An antibody Fv against a bacterial mRNA interferase

Target, a bacterial mRNA interferase: MTTPKQGDIYLVVLDPTIGTEMAKTRPGVIISNDHANKGSNRVSIVPITSSNVVKVYPFEVFLPAKSESSLTCDSKIACDQVRSIDKRRLLKKLGSVSYDTMEGIKAALRLHFAL

Starting Fv: VH: EVQLQQSGPELVQPGASVKISCKTSGYTFTSYYMHWVKQSHGKSLEWIGGISTLSGTPSYKQSFKDKATLTVDKSSSTAYMELNSLTSEDSAVYYCATGRYAYWGQGTLVTVSA VL: DILLTQSPAILSVSPGERVSFSCRASQSVSNHLHWFQQRINGSPRLLIEYTSNLHSGIPSRFSGSGSGTDFTLTINSVESEDIADYYCQQTFNGPLTFGSGTKLEIK

Folding the sequences together gives this model.
Amino acid sequence: MTTPKQGDIYLVVLDPTIGTEMAKTRPGVIISNDHANKGSNRVSIVPITSSNVVKVYPFEVFLPAKSESSLTCDSKIACDQVRSIDKRRLLKKLGSVSYDTMEGIKAALRLHFAL
Amino acid sequence: EVQLQQSGPELVQPGASVKISCKTSGYTFTSYYMHWVKQSHGKSLEWIGGISTLSGTPSYKQSFKDKATLTVDKSSSTAYMELNSLTSEDSAVYYCATGRYAYWGQGTLVTVSA
Amino acid sequence: DILLTQSPAILSVSPGERVSFSCRASQSVSNHLHWFQQRINGSPRLLIEYTSNLHSGIPSRFSGSGSGTDFTLTINSVESEDIADYYCQQTFNGPLTFGSGTKLEIK
């Protein structure tokens, strides 16, 4: 298995979950830095949803259909739904985000975490 | 119809500053980064930097960090680039671009004369 | 910085010929390689995004291919309106970079 890199988009198994946590198997973006990604059995991700893409809050990032991820629907990256996961939850690499998208994710994370 | 309308040409003296505007219409301003690109006569396109139209946070190519200042005004759907301390090397056409580079302004010619 | 090398600098062809433009990246840009046309006195115009995706409104005679570091723009049958400069761009890593351009001339 290739080492996941920051900005990679993977199909991710999120279950089991509780309550309002984003669940099921869905795309997610690796947000942990590459030094950490190489040295750990875990990565940090933010999940992608196609729900309610007309409204994009400051802690979310719009991701157009058939762009950097080959997703068929307009989507958004939910940067408030940060999750640390074992690499074994990563099923398949779907693509990688662009520079702009990664800068957007960083800004959304700074906002969400008050950094 | 998406439009990016840039401010008109500038003829300025060395050491001056200019502020170029890029007024947008026909799409949701905050959906895409706004980028600025320099094209010197007879040369290729050079990325200056980009700015989040949602947060107002800019990023710059290192060589432009002390030359350019990017800002946005969400209420008017307008992006701005200010170039300071102009020299003849800054004479170029400057473009704004957004929509993952699907939409470009018409360009703003800046001429710095002795 | 990721250097994009376009070759040749000038392509001179007859109407109806197939032409190919080469763009080579100094390191992998995945599929984040895009192609632009710029006619004289015009703004850049997006032709192909993400290596091979034809942008809306662009004639089907344009196509793109490649991966990683080696990319090609092809015009299947050149028309006189295709006289322009052609640039590749990568959006994978900052700073964003453009190739040096290839000028297409029609004999």

The site comprised a helical face running from Tyr99 to Leu111, the stretch from Ser96 to Ser98 leading into it, and a neighbouring strand and loop from Phe62 to Glu68. Binder residues are marked VH or VL throughout, and unmarked residues belong to the target. Numbering is sequential along each chain and follows no antibody scheme.

At the start, VH Trp47 and VL Leu96 lay against Tyr99, whose backbone was hydrogen-bonded to that of VL Thr91. VH Tyr33 and VH His35 met Asp100, while VL His32 and VL Tyr50 met Glu68. Each mutant was made from the running best, initially this Fv, and compared with it. All structures and binding outcomes here were predicted by computation, and none was measured.

Following VL Ser30→Lys and VL His32→Pro, the target was predicted to be bound far worse than by the running best. VL Ser30 had only grazed Ser96, but VL His32 had rested against Glu68, Val97 and Ser98 and hydrogen-bonded to the Ser96 backbone. The mutant could not be placed reliably on the target. Proline cannot supply that bond and may have distorted the loop, although the lysine could have shared the blame.

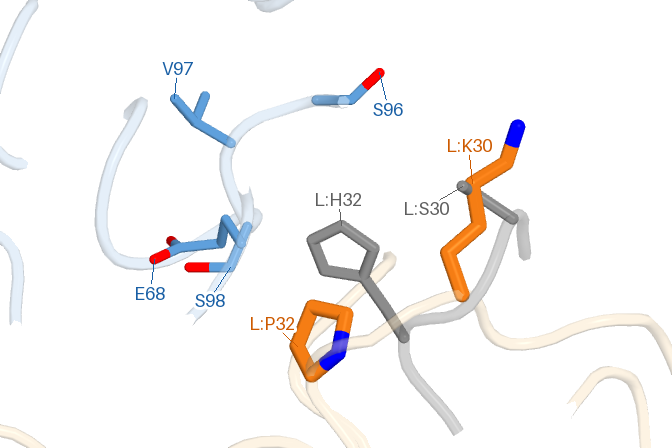
VL His32→Pro and VL Ser30→Lys beside Glu68 and Ser96 to Ser98, with old side chains gray, new ones orange and target residues blue. These views use one predicted model apiece and draw its polar contacts as dashes; the text goes by what most predictions agree on, which may be fewer bonds.

The predicted effect of VH Thr57→Lys on affinity was beneficial. The threonine had made no lasting contact, whereas the lysine lay against Arg110 despite their like charges. VH Tyr33 moved from Asp100 to Tyr99, VH Leu54 reached Ala107, and VH Arg100 traded contact with Pro64 for a hydrogen bond to the Phe62 backbone. The added packing along the helix may have outweighed the repulsion. This mutant became the running best.

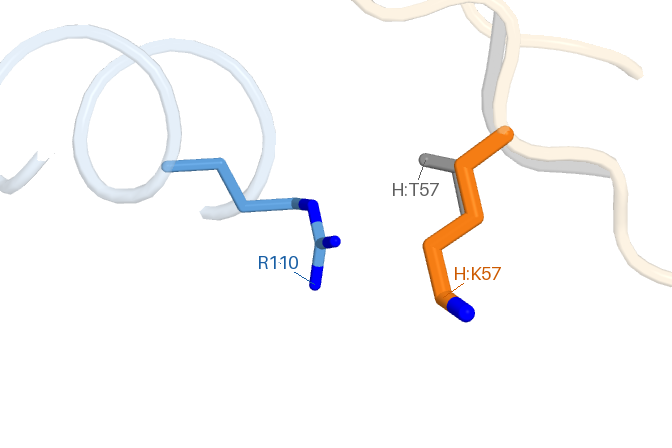
VH Thr57→Lys beside Arg110, with the old binder laid onto the new pose.

On making VL Asn53→Gln, computed binding went down. The longer amide kept the hydrogen bond to the Lys66 backbone and added packing against that residue. Across the interface, however, VH Leu54 left Ala107, VH Lys57 stopped packing against Arg110, and VH Tyr33 slipped back to Asp100. A local gain at the loop seemed to have cost contact along the helix, and the asparagine stayed.

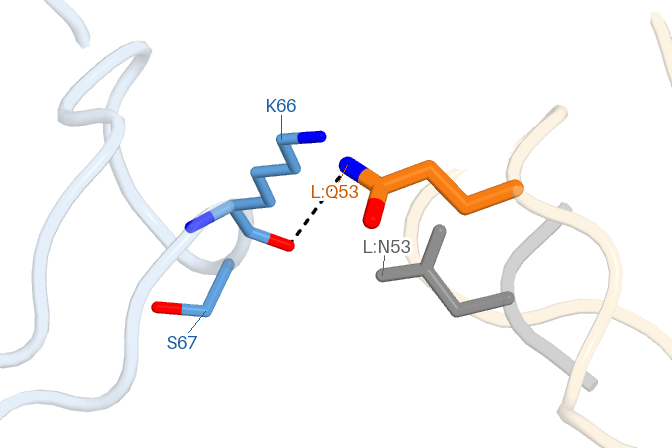
VL Asn53→Gln beside Lys66 and Ser67.

If tested together, VH His35→Tyr and VH Ser59→Lys were expected to come out far behind the running best. The tyrosine touched and hydrogen-bonded to Asp100 as the histidine had, and the lysine lay against Glu103, which the serine had only brushed. VH Arg100 also regained Pro64. These contacts did not explain so large a loss, and neither change was kept.

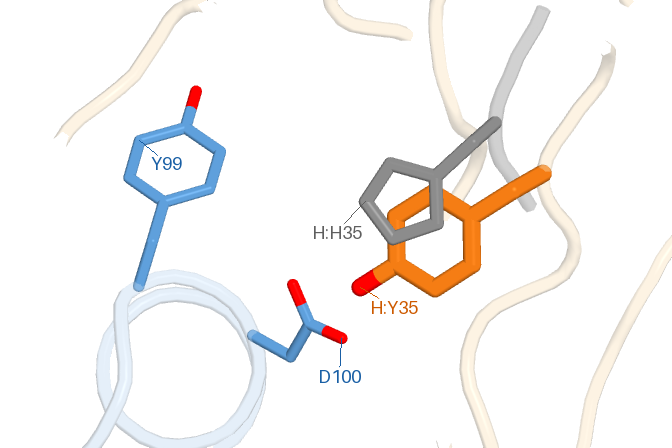
VH His35→Tyr beside Tyr99 and Asp100.

With VH Lys57→Thr and VL Phe92→Leu, the modelled binder gripped the target worse. The leucine, like the phenylalanine, made only glancing contact around Ser96 and Tyr99. The return to threonine gave up Arg110, while VH Leu54 lost Ala107 and VH Arg100 lost its hydrogen bonds to Phe62 and Thr101. A new bond from VH Ser59 to Tyr99 evidently did not compensate. Since VH Lys57 had helped on its own, its removal was the likelier cause, and the running best stood.

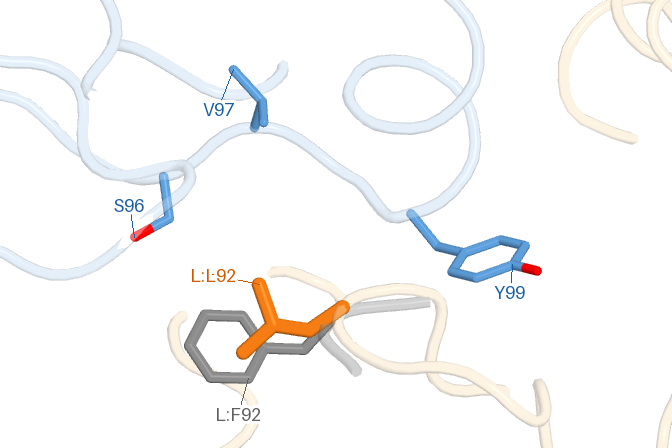
VL Phe92→Leu beside Ser96, Val97 and Tyr99.

Provided VH Ser55→Asp and VL His32→Asn were both present, the binder's hold was predicted to tighten. VH Ser55 had touched Ala107; the aspartate instead formed a salt bridge with Arg110, placing a negative charge where that arginine and VH Lys57 lay close together. The smaller VL Asn32 kept only Ser98 among the histidine's partners, and VH Arg100 lost its bond to Phe62. The salt bridge was a plausible source of the gain, though neither change was tried alone. Both were carried forward.

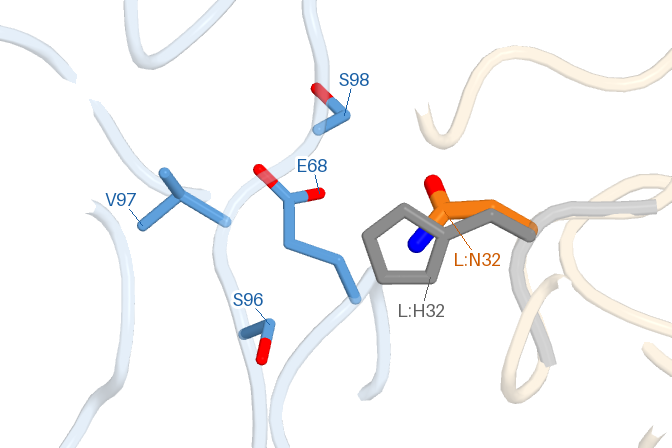
VL His32→Asn beside Glu68, Ser96, Val97 and Ser98.

Following VL Asn32→Ser and VL Leu96→Asp, the target was expected to be bound worse than by the running best. The serine lost Ser98 and merely skimmed Lys66 to Glu68. The aspartate still touched Tyr99 but brought its negative charge near Asp100. The binder shifted, gaining hydrogen bonds to Glu103 while losing the salt bridges from VH Asp55 to Arg110 and from VH Arg100 to Glu68. Repulsion between the carboxylates may have driven the shift. The pair was discarded.

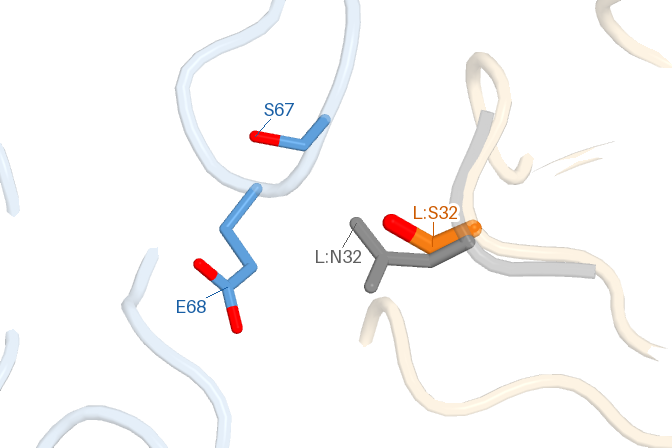
VL Asn32→Ser beside Ser67 and Glu68, with the old binder laid onto the new pose.

The computed effect of VH Ser59→Val and VH Arg100→Glu on affinity was severely detrimental. VH Ser59 had scarcely reached Tyr99 and Glu103, but VH Arg100 had paired with Glu68 and hydrogen-bonded to Ser98 and Thr101. No dependable complex emerged, and the mutant was dropped. Reversing the charge would have set one glutamate against another, the likeliest explanation, although the valine's part was not isolated.

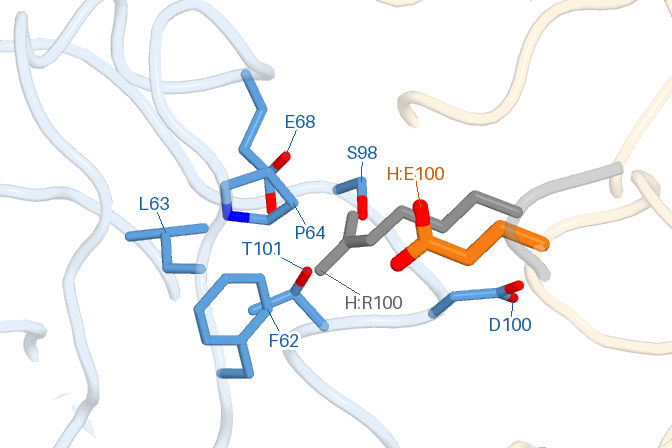
VH Arg100→Glu among Phe62, Pro64, Glu68, Ser98, Asp100 and Thr101.

On making VH Asp55→Val and VH Ser59→Arg, predicted binding stayed about where it was. The valine gave up the salt bridge to Arg110 and settled against Ala107. The arginine, reaching farther than serine, formed a salt bridge with Glu103, though near the like charge of Lys106, and VH Arg100 recovered its bond to Phe62. One ion pair may simply have offset the loss of another. The running best was unchanged.

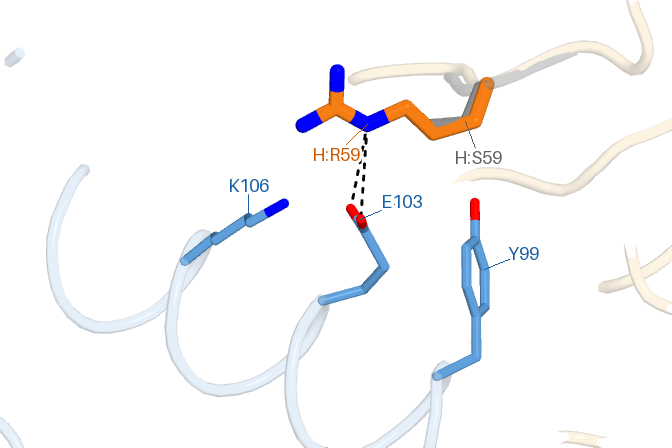
VH Ser59→Arg beside Tyr99, Glu103 and Lys106.

If tested together, VH Arg100→Lys and VL Tyr50→His were expected to come out roughly level with the running best. The lysine preserved the salt bridge to Glu68 and the bond to Thr101, losing Ser98 but touching Asp100. The histidine lay against Ser67 and Glu68 without the tyrosine's hydrogen bond. A positive charge and a flat ring apparently supplied most of what this patch needed, but neither change was adopted.

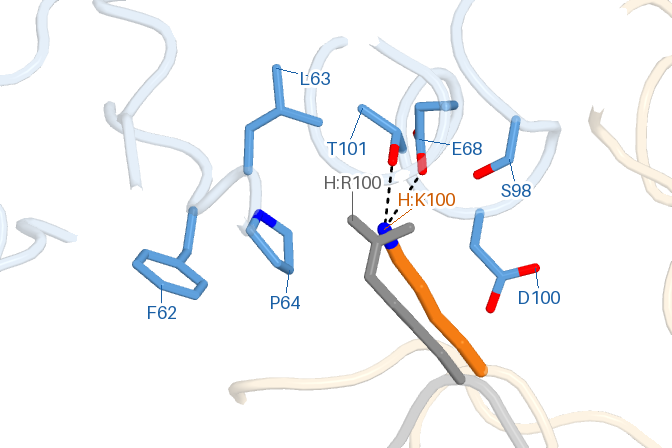
VH Arg100→Lys among Phe62, Pro64, Glu68, Ser98, Asp100 and Thr101.

With VH Leu54→Gly and VL Asn53→Arg, the binder was predicted to grip the target worse. Glycine, having no side chain, forfeited the leucine's nonpolar contact with Ala107. The arginine bonded to the backbone of Ala65 in place of Lys66. Either the lost packing or the longer side chain at the loop could have been responsible, and both changes were set aside.

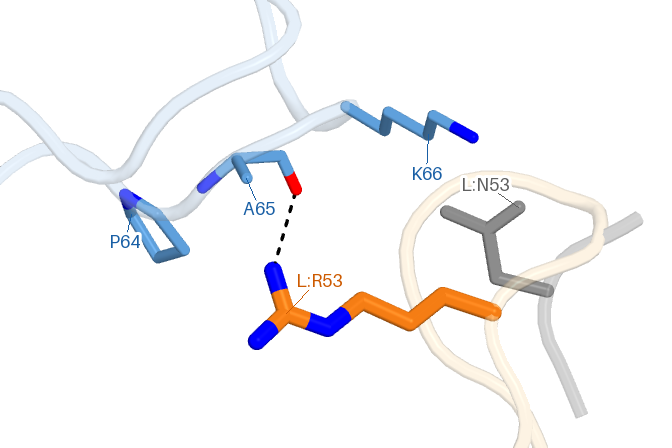
VL Asn53→Arg beside Pro64, Ala65 and Lys66.

Once VH Tyr33→Pro was present, the binder's modelled hold loosened. The tyrosine had lain against Tyr99 and Glu103, whereas proline found no steady partner. VH His35 also lost Tyr99, and VH Arg100 lost its links to Glu68 and Ser98. The tyrosine therefore seemed to help seat its neighbours as well as cover the helix, though proline may also have bent the backbone. VH Tyr33 was retained.

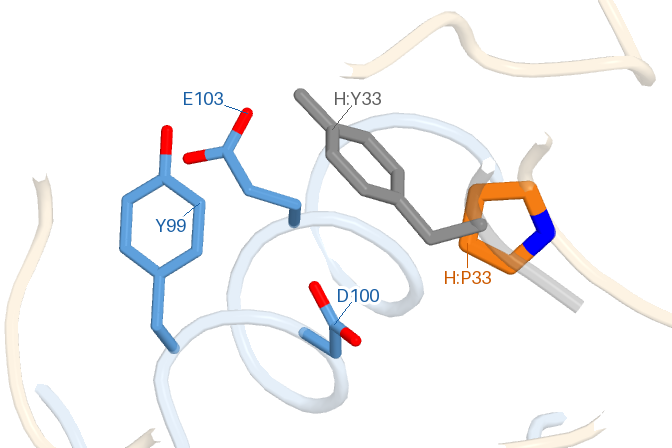
VH Tyr33→Pro beside Tyr99, Asp100 and Glu103.

Following VL Tyr50→Leu and VL Leu96→Phe, the target was computed to be bound far worse than by the running best. The tyrosine had covered Ser67 and Glu68 and bonded to the latter, and VL Leu96 had touched Tyr99. The mutant's position was too uncertain for new contacts to be read. Loss of a flat ring against the loop, crowding beside Tyr99, or both may have been to blame. Neither change was kept.

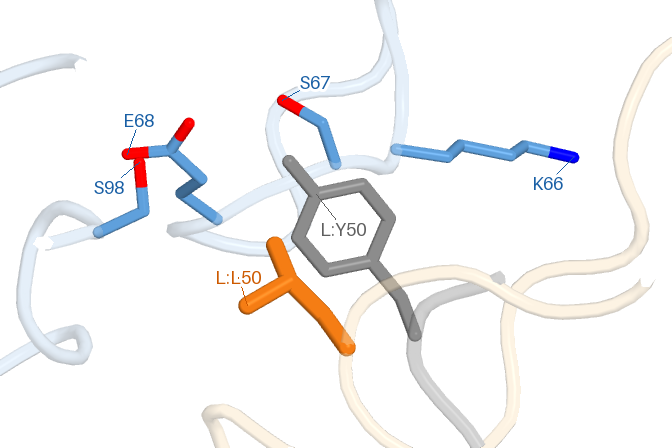
VL Tyr50→Leu beside Lys66, Ser67, Glu68 and Ser98.

The expected effect of VH Leu54→Tyr and VL Gly94→Tyr on affinity was strongly detrimental. The leucine had rested on Ala107 and the glycine had just brushed Tyr99. With large rings at both positions, no convincing bound arrangement was found. There may have been too little room, or the VL loop may have depended on glycine's flexibility. The running best remained.

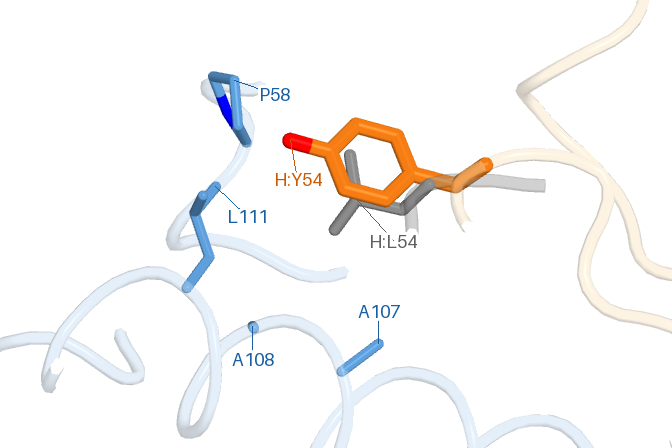
VH Leu54→Tyr beside Pro58, Ala107, Ala108 and Leu111.

On making VL Thr91→Val and VL Leu96→Ser, predicted binding went up. The valine kept the backbone hydrogen bond with Tyr99, which needs no side-chain hydroxyl, while the serine gave up the leucine's contact with that residue. Elsewhere, VH Arg100 gained a bond to the Phe62 backbone and contact with Asp100, and VL Asn32 bonded to the Ser96 backbone, although VL Asn53 let go of Lys66. Less bulk near Tyr99 may have let the neighbouring loops settle closer, but the credit could not be divided. Both changes were carried forward.

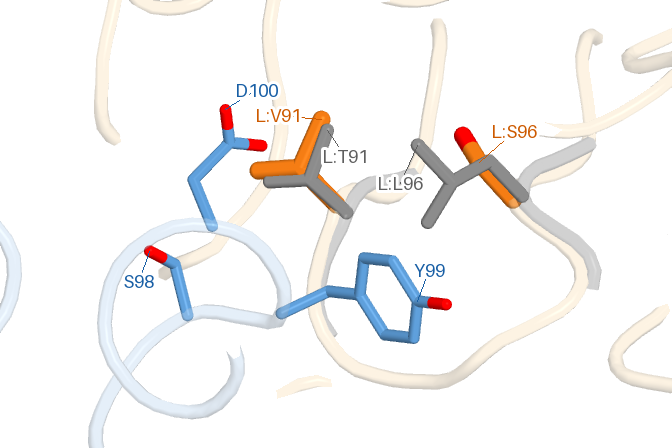
VL Thr91→Val and VL Leu96→Ser beside Ser98, Tyr99 and Asp100.

That mutant was the best design overall, predicted to bind far better than the starting Fv and modelled with a confident interface. It carried VH Ser55→Asp, VH Thr57→Lys, VL His32→Asn, VL Thr91→Val and VL Leu96→Ser.

Final Fv: VH: EVQLQQSGPELVQPGASVKISCKTSGYTFTSYYMHWVKQSHGKSLEWIGGISTLDGKPSYKQSFKDKATLTVDKSSSTAYMELNSLTSEDSAVYYCATGRYAYWGQGTLVTVSA VL: DILLTQSPAILSVSPGERVSFSCRASQSVSNNLHWFQQRINGSPRLLIEYTSNLHSGIPSRFSGSGSGTDFTLTINSVESEDIADYYCQQVFNGPSTFGSGTKLEIK

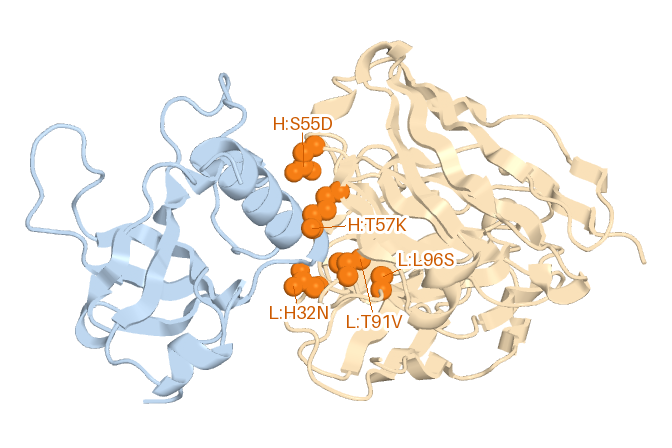
The whole final complex, with the target pale blue, the binder pale orange and side chains that differ from the start as orange spheres.

Along the helix, the predictions favoured a binder that surrounded Tyr99 with the rings of VH Tyr33, VH His35 and VH Trp47, bonded to its backbone through VL Val91, and met Asp100 with the histidine. Farther along, they favoured a medium-sized nonpolar side chain at VH 54 against Ala107, and VH Asp55 with VH Lys57 at Arg110, the lysine being the only gain shown by a single change. Around Glu68 they favoured a positive charge at VH 100, arginine or lysine, and a flat polar ring at VL 50, tyrosine or histidine. Asparagine suited VL 32, where it bonded to the target's backbone, and was preferred to longer side chains at VL 53. A small neutral residue at VL 96 accompanied the best result.

The predictions went against proline at VH 33 and glutamine at VL 53. On the less certain evidence of paired changes, they also went against proline at VL 32, acidic residues at VH 100 or VL 96, glycine at VH 54, loss of the ring at VL 50, and larger aromatic side chains at VH 35, VH 54, VL 94 or VL 96.